# Shaping an antibody interface against a DUF3194 protein

The target is a DUF3194 domain-containing protein from Halobacteria, and its sequence here may represent a single domain. The binder, an antibody Fv, sits on a largely helical site that includes a short loop.

Target sequence: MPTDDEVVATASEAAEGMIFSRYKRSAVRDLDITVGFEDGILDIDIYLNPPDDADPDPEAVVEEAIQAAESAVDELFADE

Starting design: VH: QVQLQESGPGLVKPSETLSLTCTVSGFSVKYYNLHWVRQAPGKGLEWLGVILVEGKTYYNTPFTSRLTISVDTSKNQFSLKLSSVTAADTAVYYCARERSSALQHWGQGTLVTVSS VL: EIVLTQSPDFQSVTPKEKVTITCRASQSVENRLHWYQQKPDQSPKLLIKHASTLESGIPSRFSGSGSGTDFTLTINSLEAEDAATYYCQQTYGFTLTFGQGTKLEIK

In silico complex, binder last:
């Protein structure tokens, strides 16, 4: 059974992984991923300071990161 | 418990292809950027390359023509192939998982010797 | 290509003393500089990430400082178990580089 801390770490790590698969680390000036998990509800909030060239689209990357976090948490609960 | 384990032949003949697999547990390979690093005997660490989430790769410049990194999500594994090896490719090979841009989790390493 | 140059290459040190190791980057990497410890026949272990953030489980005698091109790893009171090779590593872009390493031995 995953703990709340494991769920939060899994979500934040997957979101972060997606963001750094899309942008060079130097292009990301500020990144803040806030994850809450209460009453079985995963809440993810991402602040991403846009890269200088804004390519790929930051809103699309944030959406992809949220989807990755949700999928990773779903897999964490799937067992075996 | 995040774990990574390298496997593959310990001896490879010159001109052949070195092939290694990293089997992981405690995470799914499809959500992380995954790296290969090697260390020749008595030498420093040498970064080989990364496979990013959804499959794009970046390789260290000397290896771009010889190196392939791939992922198999169904087996929860990722792999390295290095073609046309010479004795200079003798090294301990490590797989590693990225976290917060750094390589937080490493396999134990496997020695590959290139010899006739 | 970003080259990381460590100094010194080798240092023989006495327990309880303060040790400093430097890493210089050929261009600014901002704070995208990390430090690893590798003991003989072991995998590298992450010590410091983003120049100064201590990794969980690492003793507080280790610290890091610097930004841009000049970085320092400090061991405030050396213990015998700290005999190892230390590497800096940058992650500024999509490709990574390691410094050449600094080997610490106990006198």
């Amino acid at each position: 059974m995953p703990t709340d801390d494991e769920v939060v770490a899994t979500a934040s790590e997957a979101a972060e992984g997606m963001i750094f698969s899309r942008y060079k680390r130097s292009a990301v000036r500020d990144l803040d991923i806030t994850v809450g998990f209460e009453d079985g509800i995963l809440d993810i909030d991402i602040y991403l300071n846009p890269p200088d060239d804004a390519d790929p689209d930051p809103e699309a990357v944030v959406e992809e990161a949220i989807q990755a976090a949700e999928s990773a948490v779903d897999e964490l609960f799937a067992d075996e | 418990q995040v774990q990574l384990q390298e496997s593959g032949p310990g001896l490879v003949k010159p001109s052949e292809t070195l092939s290694l697999t990293c089997t992981v547990s405690g995470f799914s390979v499809k959500y992380y950027n995954l790296h290969w690093v090697r260390q020749a005997p008595g030498k420093g660490l040498e970064w080989l390359g990364v496979i990013l989430v959804e499959g794009k790769t970046y390789y260290n410049t000397p290896f771009t023509s010889r190196l392939t990194i791939s992922v198999d999500t169904s087996k929860n594994q990722f792999s390295l192939k290095l073609s046309s090896v010479t004795a200079a490719d003798t090294a301990v090979y490590y797989c590693a998982r990225e976290r917060s841009s750094a390589l937080q989790h490493w396999g134990q390493g496997t020695l590959v010797t290139v010899s006739s | 290509e970003i080259v990381l140059t460590q100094s010194p290459d080798f240092q023989s040190v006495t327990p309880k003393e303060k040790v400093t190791i430097t890493c210089r980057a050929s261009q600014s990497v901002e704070n995208r500089l990390h430090w690893y410890q590798q003991k003989p026949d072991q995998s590298p272990k992450l010590l410091i990430k983003h120049a100064s953030t201590l990794e969980s489980g690492i003793p507080s005698r280790f610290s890091g400082s610097g930004s841009g091109t000049d970085f320092t790893l400090t061991i405030n009171s050396l213990e015998a178990e700290d005999a190892a090779t230390y590497y800096c590593q940058q992650t500024y872009g999509f490709t990574l580089t390691f410094g050449q390493g600094t080997k610490l031995e106990i006198k």

The site covers much of target Glu13 through Ser26, along with Ala68, Ser71, Ala72 and Glu75. Binder residues are marked VH or VL, and numbering is sequential along each chain. All structures and outcomes here are computed, with none measured by experiment. Each round alters the working design, meaning the best so far.

## The VH loops and the helical face

Problem: VH Ser101 rests against target Arg25. What comes of changing VH serine 101 to threonine?

Solution: The change is predicted to be beneficial and enters the working design. VH Thr101 touches target Phe20 as well as Arg25, and VL Arg32 gains a hydrogen bond to the backbone of target Ser26. The added methyl group probably improves packing.

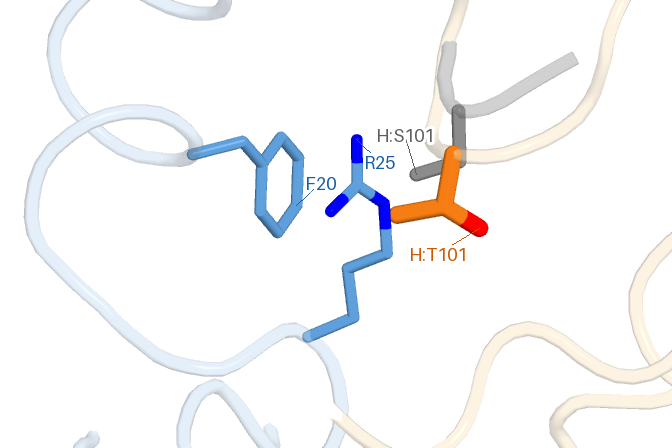
VH serine 101 (gray) to threonine (orange), with target Phe20 and Arg25 in blue. In every panel, a dashed line is a polar contact in that particular model; the description keeps to bonds found in a majority of the models.

Problem: VH Lys30 forms a salt bridge with target Glu75. How does VH lysine 30 to tyrosine fare?

Solution: It scores far below the working design and is dropped. Tyrosine finds no lasting contact, suggesting that the charge pair matters.

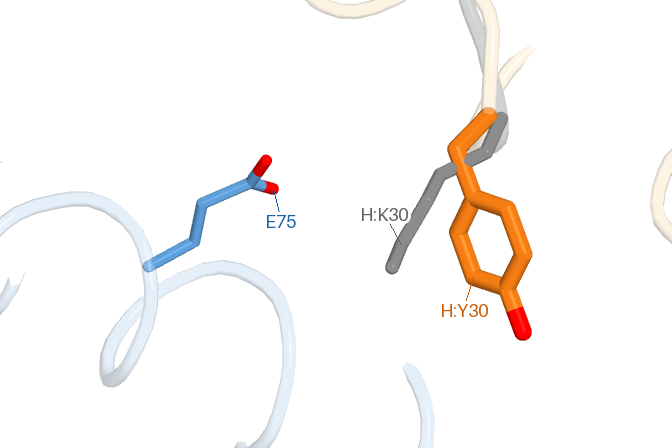
VH lysine 30 to tyrosine, beside target Glu75.

Problem: VH Tyr31 lies against target Ala14, Ala68, Ser71, Ala72 and Glu75, hydrogen bonding to Glu75 and the backbone of Ser71 and Ala72. What about VH tyrosine 31 to glutamate?

Solution: The variant is predicted to bind much more weakly, so tyrosine stays. The complex cannot be modelled reliably, but glutamate would plausibly sacrifice the ring's packing and repel target Glu75.

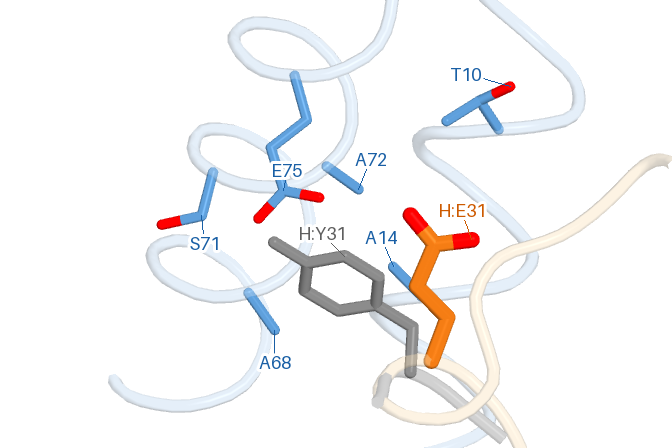
VH tyrosine 31 to glutamate, overlaid on the earlier pose near target Ala14, Ala68, Ser71, Ala72 and Glu75.

## Around target Arg25

Problem: VL Glu30 grazes target Ser26, and VL Thr91 grazes target Arg25. What follows from VL glutamate 30 to asparagine together with VL threonine 91 to isoleucine?

Solution: The pair is far inferior by the score and is set aside. No dependable binding arrangement emerges. Isoleucine may crowd target Arg25, though either change could be responsible.

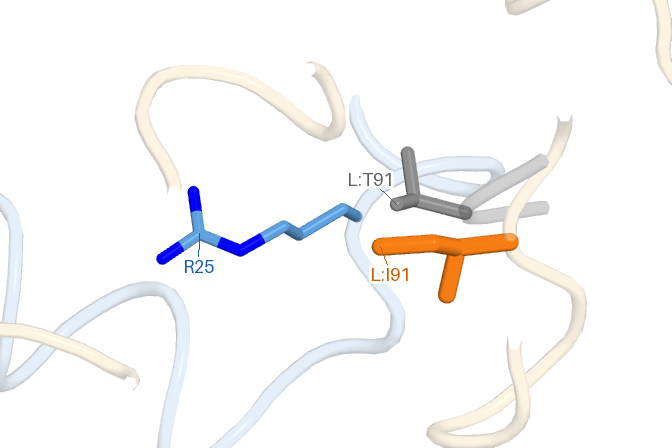
VL threonine 91 to isoleucine, beside target Arg25.

Problem: VH His35 makes only faint contact with target Arg25. What does VH histidine 35 to alanine do?

Solution: It is predicted to be strongly deleterious, and histidine is retained. The variant's placement is uncertain. So faint a contact does not explain the loss; histidine may support the surrounding loops.

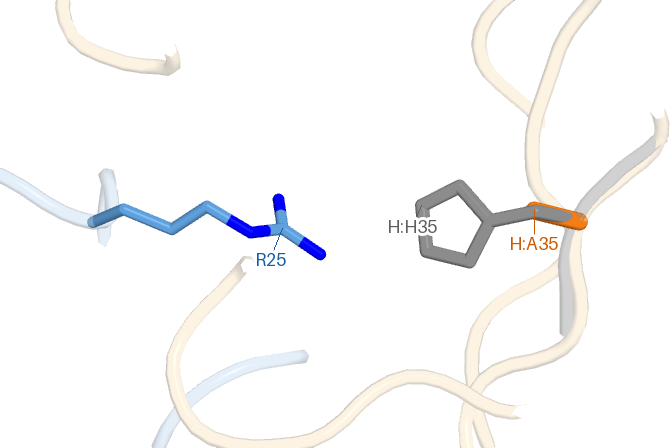
VH histidine 35 to alanine, overlaid on the earlier pose near target Arg25.

## CDR-H3 and the acidic patch

Problem: VH Arg99 leans on target Glu13 and forms salt bridges with Glu13 and Glu16. How does VH arginine 99 to leucine compare?

Solution: This variant is predicted to bind more tightly and becomes the working design. Leucine still meets target Glu13, and VH Tyr31 gains a hydrogen bond to target Ser71. The lost salt bridges may have contributed little, since pairing charges carries the cost of stripping away their water.

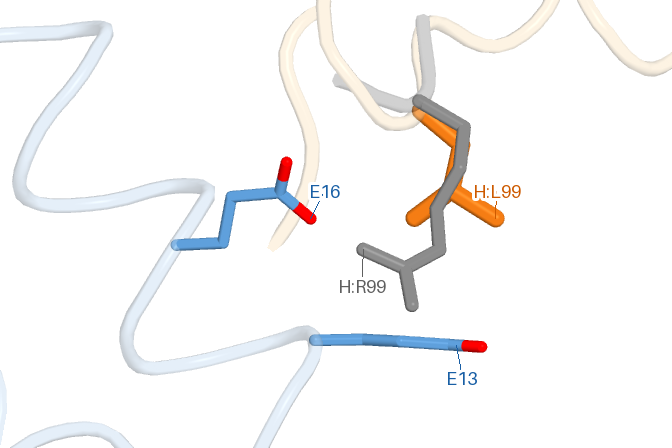
VH arginine 99 to leucine, with target Glu13 and Glu16.

## The VL loops

Problem: The backbone of VL Gly93 hydrogen bonds to target Arg25. What is the effect of VL glycine 93 to glutamine?

Solution: Predicted binding is much weaker, so glycine remains. Glutamine holds no stable contact. Although VH Glu54 now meets target Ser21, VL Phe94 leaves target Tyr23, and hydrogen bonds from VH Tyr31 to target Ser71 and VL Tyr92 to target Ser26 disappear. The loop may need glycine's small size or backbone freedom.

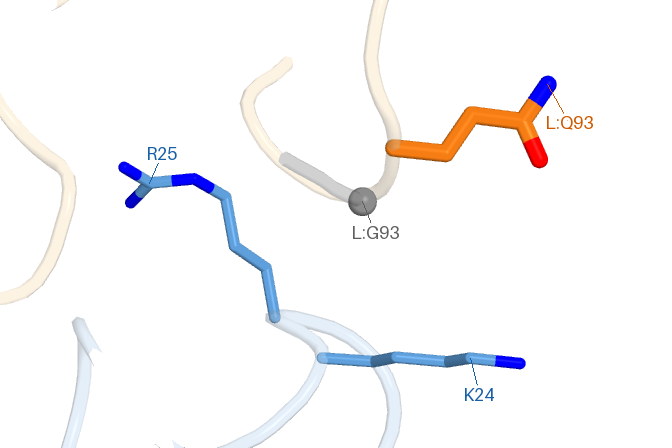
VL glycine 93 to glutamine, near target Lys24 and Arg25.

Problem: VL Arg32 touches target Ser26 and hydrogen bonds to the backbone of Arg25, Ser26 and Val28, while VL Thr91 skims target Arg25. What happens with VL arginine 32 to leucine plus VL threonine 91 to serine?

Solution: Together they score far above the working design, and both are carried forward. Leucine settles against target Arg25 and Ser26, and serine against Arg25. Less positive charge and more room may suit that target arginine, but the contributions cannot be separated.

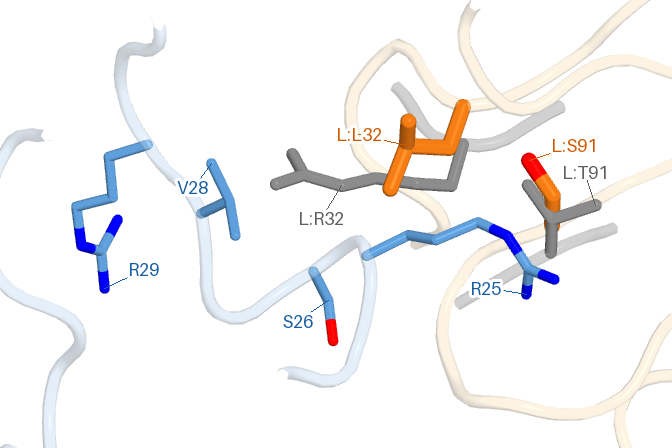
VL arginine 32 to leucine and VL threonine 91 to serine, with target Arg25, Ser26, Val28 and Arg29.

## The CDR3 loops of both chains

Problem: VH Leu99 contacts target Glu13, and the VH Ser100 backbone hydrogen bonds to target Glu16. What results from VH leucine 99 to asparagine with VH serine 100 to arginine?

Solution: The combination is inferior by the score and is not kept. Asparagine hydrogen bonds to target Glu13, while arginine lies against Glu16 in a salt bridge. These contacts leave the decline unexplained, though the cost of shedding water may outweigh them.

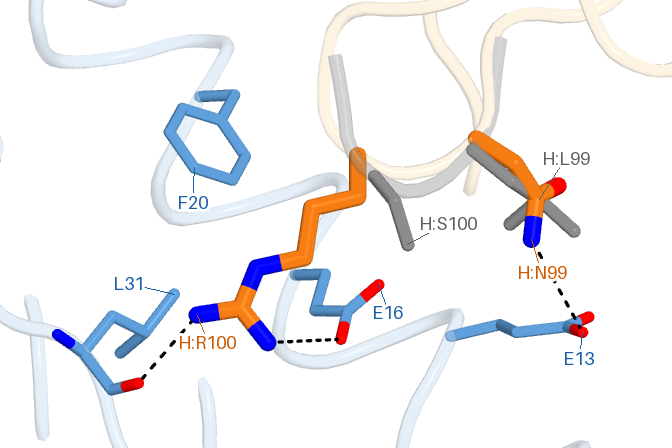
VH leucine 99 to asparagine and VH serine 100 to arginine, near target Glu13, Glu16, Phe20 and Leu31.

Problem: VL Ser91 sits against target Arg25. How does VL serine 91 to arginine turn out?

Solution: The change is predicted to be highly deleterious and is discarded. No trustworthy pose is found. A long, positive side chain would likely crowd and repel target Arg25.

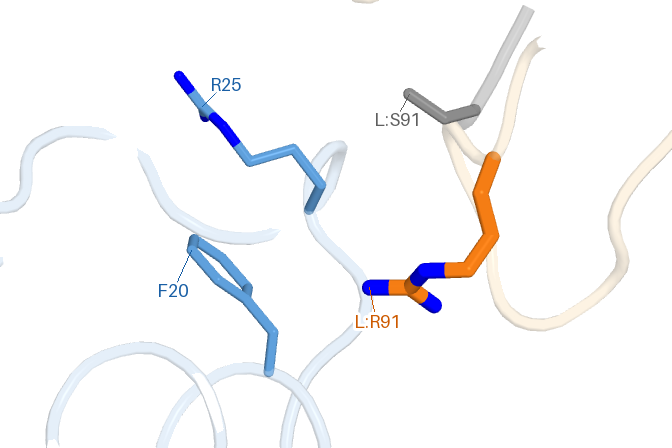
VL serine 91 to arginine, with target Phe20 and Arg25.

Problem: VL Phe94 lies across target Tyr23 and Lys24. What does VL phenylalanine 94 to glutamate bring?

Solution: It scores below the working design, which keeps phenylalanine. Glutamate touches target Lys24 and forms a salt bridge there, but VL Ser91 loses its packing with target Arg25, and VL Tyr92 its backbone-to-backbone hydrogen bond with target Ser26. The ring probably helps seat the whole loop.

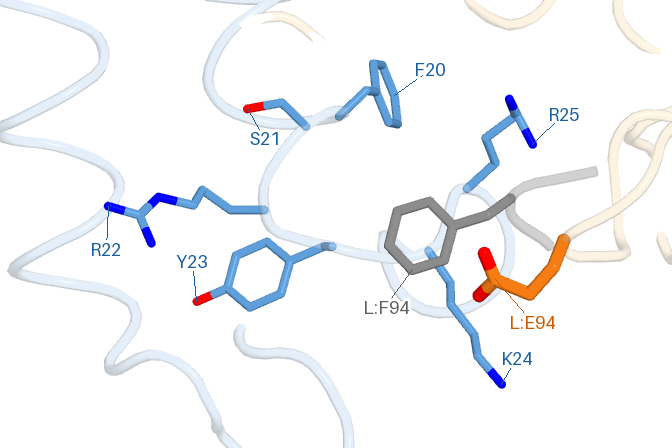
VL phenylalanine 94 to glutamate, alongside target Phe20 through Arg25.

## CDR-H2 and neighbouring loops

Problem: VH Val53 contacts target Gly17 and Ser21, and VL Leu32 contacts target Arg25 and Ser26. What about VH valine 53 to alanine combined with VL leucine 32 to tyrosine?

Solution: The variant is predicted to bind far more weakly, and neither change survives. Alanine only brushes target Gly17, Met18 and Ser21. Tyrosine keeps leucine's contacts and hydrogen bonds to the target Arg25 backbone. Elsewhere, VH gains contacts with target Ala14, Met18 and Phe20 but loses hydrogen bonds to Ser71 and Glu13. Either change might have shifted the fit.

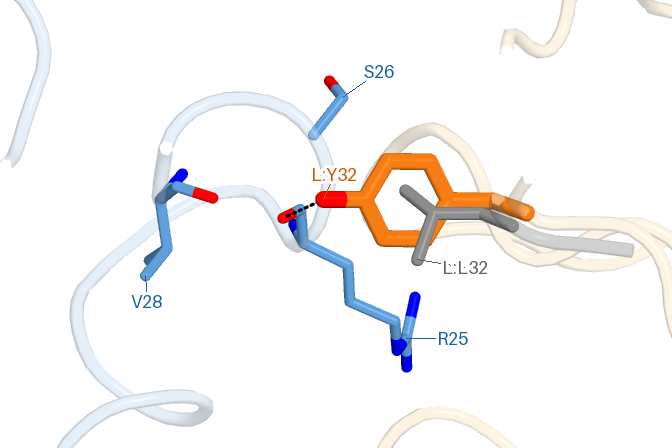
VL leucine 32 to tyrosine, with target Arg25, Ser26 and Val28.

Problem: VH Leu52 rests on target Ser21, and VH Leu99 on target Glu13. How do VH leucine 52 to threonine and VH leucine 99 to phenylalanine fare together?

Solution: By the score they are far inferior, so both leucines stay. The binding geometry is unresolved. Lost packing from threonine, excess bulk from phenylalanine, or both could be the cause.

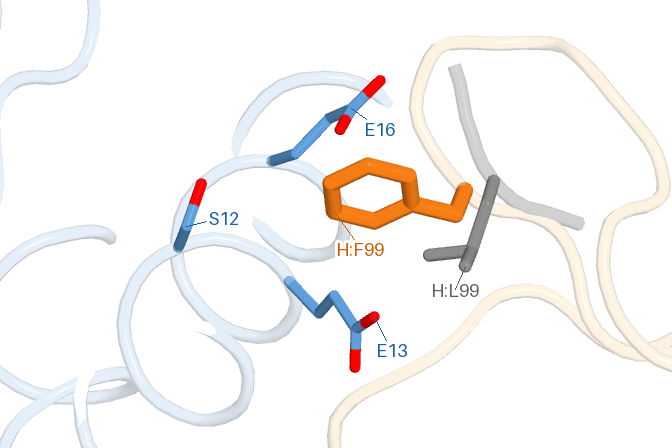
VH leucine 99 to phenylalanine, near target Ser12, Glu13 and Glu16.

## Beside target Arg25 and Glu75

Problem: With VL Ser91 nestled against target Arg25, what comes of VL serine 91 to aspartate?

Solution: This is predicted to be deleterious, and serine is kept. Despite its opposite charge, aspartate scarcely reaches target Arg25. VL Gly93 loses its hydrogen bond to that arginine, while VH Glu54 gains contact with target Met18. Fit seems to matter more than charge here.

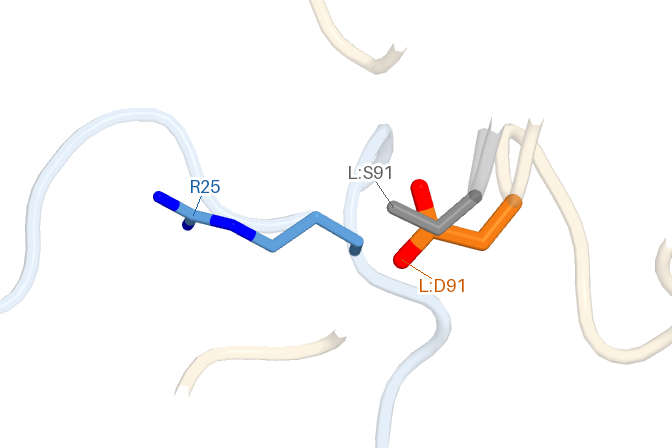
VL serine 91 to aspartate, beside target Arg25.

Problem: VH Ser28 lies just within reach of target Glu75. What does VH serine 28 to asparagine do?

Solution: The change is predicted to be roughly neutral, and the working design stands. Asparagine hydrogen bonds to target Glu75, perhaps merely replacing bonds to water.

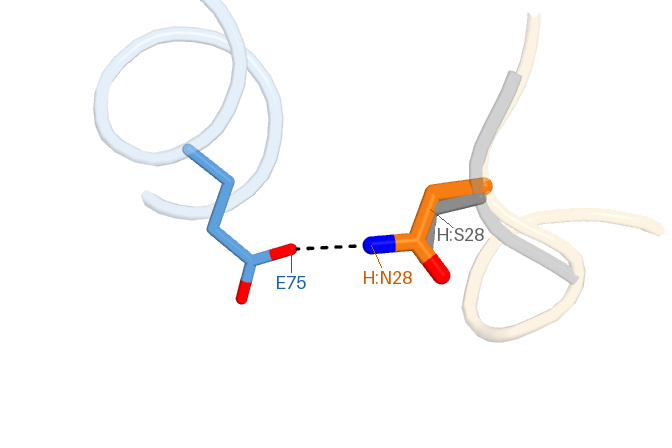
VH serine 28 to asparagine, beside target Glu75.

## The whole interface

The best design comes from round eight and scores far above the start. It carries VH serine 101 to threonine, VH arginine 99 to leucine, VL arginine 32 to leucine and VL threonine 91 to serine.

Final design: VH: QVQLQESGPGLVKPSETLSLTCTVSGFSVKYYNLHWVRQAPGKGLEWLGVILVEGKTYYNTPFTSRLTISVDTSKNQFSLKLSSVTAADTAVYYCARELSTALQHWGQGTLVTVSS VL: EIVLTQSPDFQSVTPKEKVTITCRASQSVENLLHWYQQKPDQSPKLLIKHASTLESGIPSRFSGSGSGTDFTLTINSLEAEDAATYYCQQSYGFTLTFGQGTKLEIK

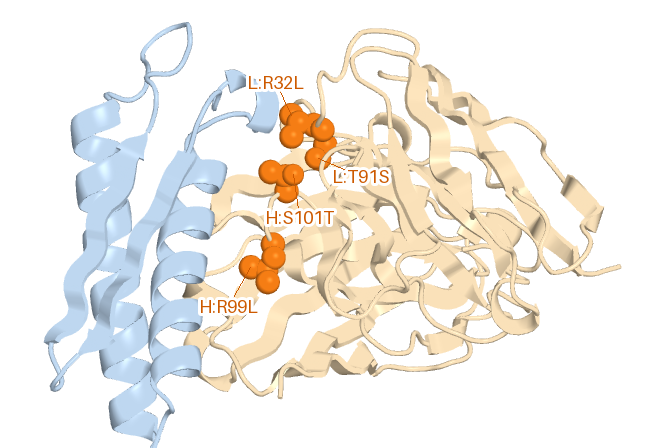
The final complex, with the target pale blue, the binder pale orange and side chains differing from the start as orange spheres.

On the helical face, the predictions favor a hydrogen-bonding aromatic at VH 31, a positive charge at VH 30 facing target Glu75, and aliphatic side chains at VH 99 and probably VH 52 and 53. VH Tyr32 and Arg97 engage target Glu13, and VH Glu98 pairs with target Arg25, though these were never varied.

Around target Arg25, they favor threonine at VH 101, histidine at VH 35, leucine at VL 32 with a small, neutral serine at VL 91, glycine at VL 93 and an aromatic ring at VL 94. They disfavor bulk or charge at VL 91, and trading close packing for an extra salt bridge.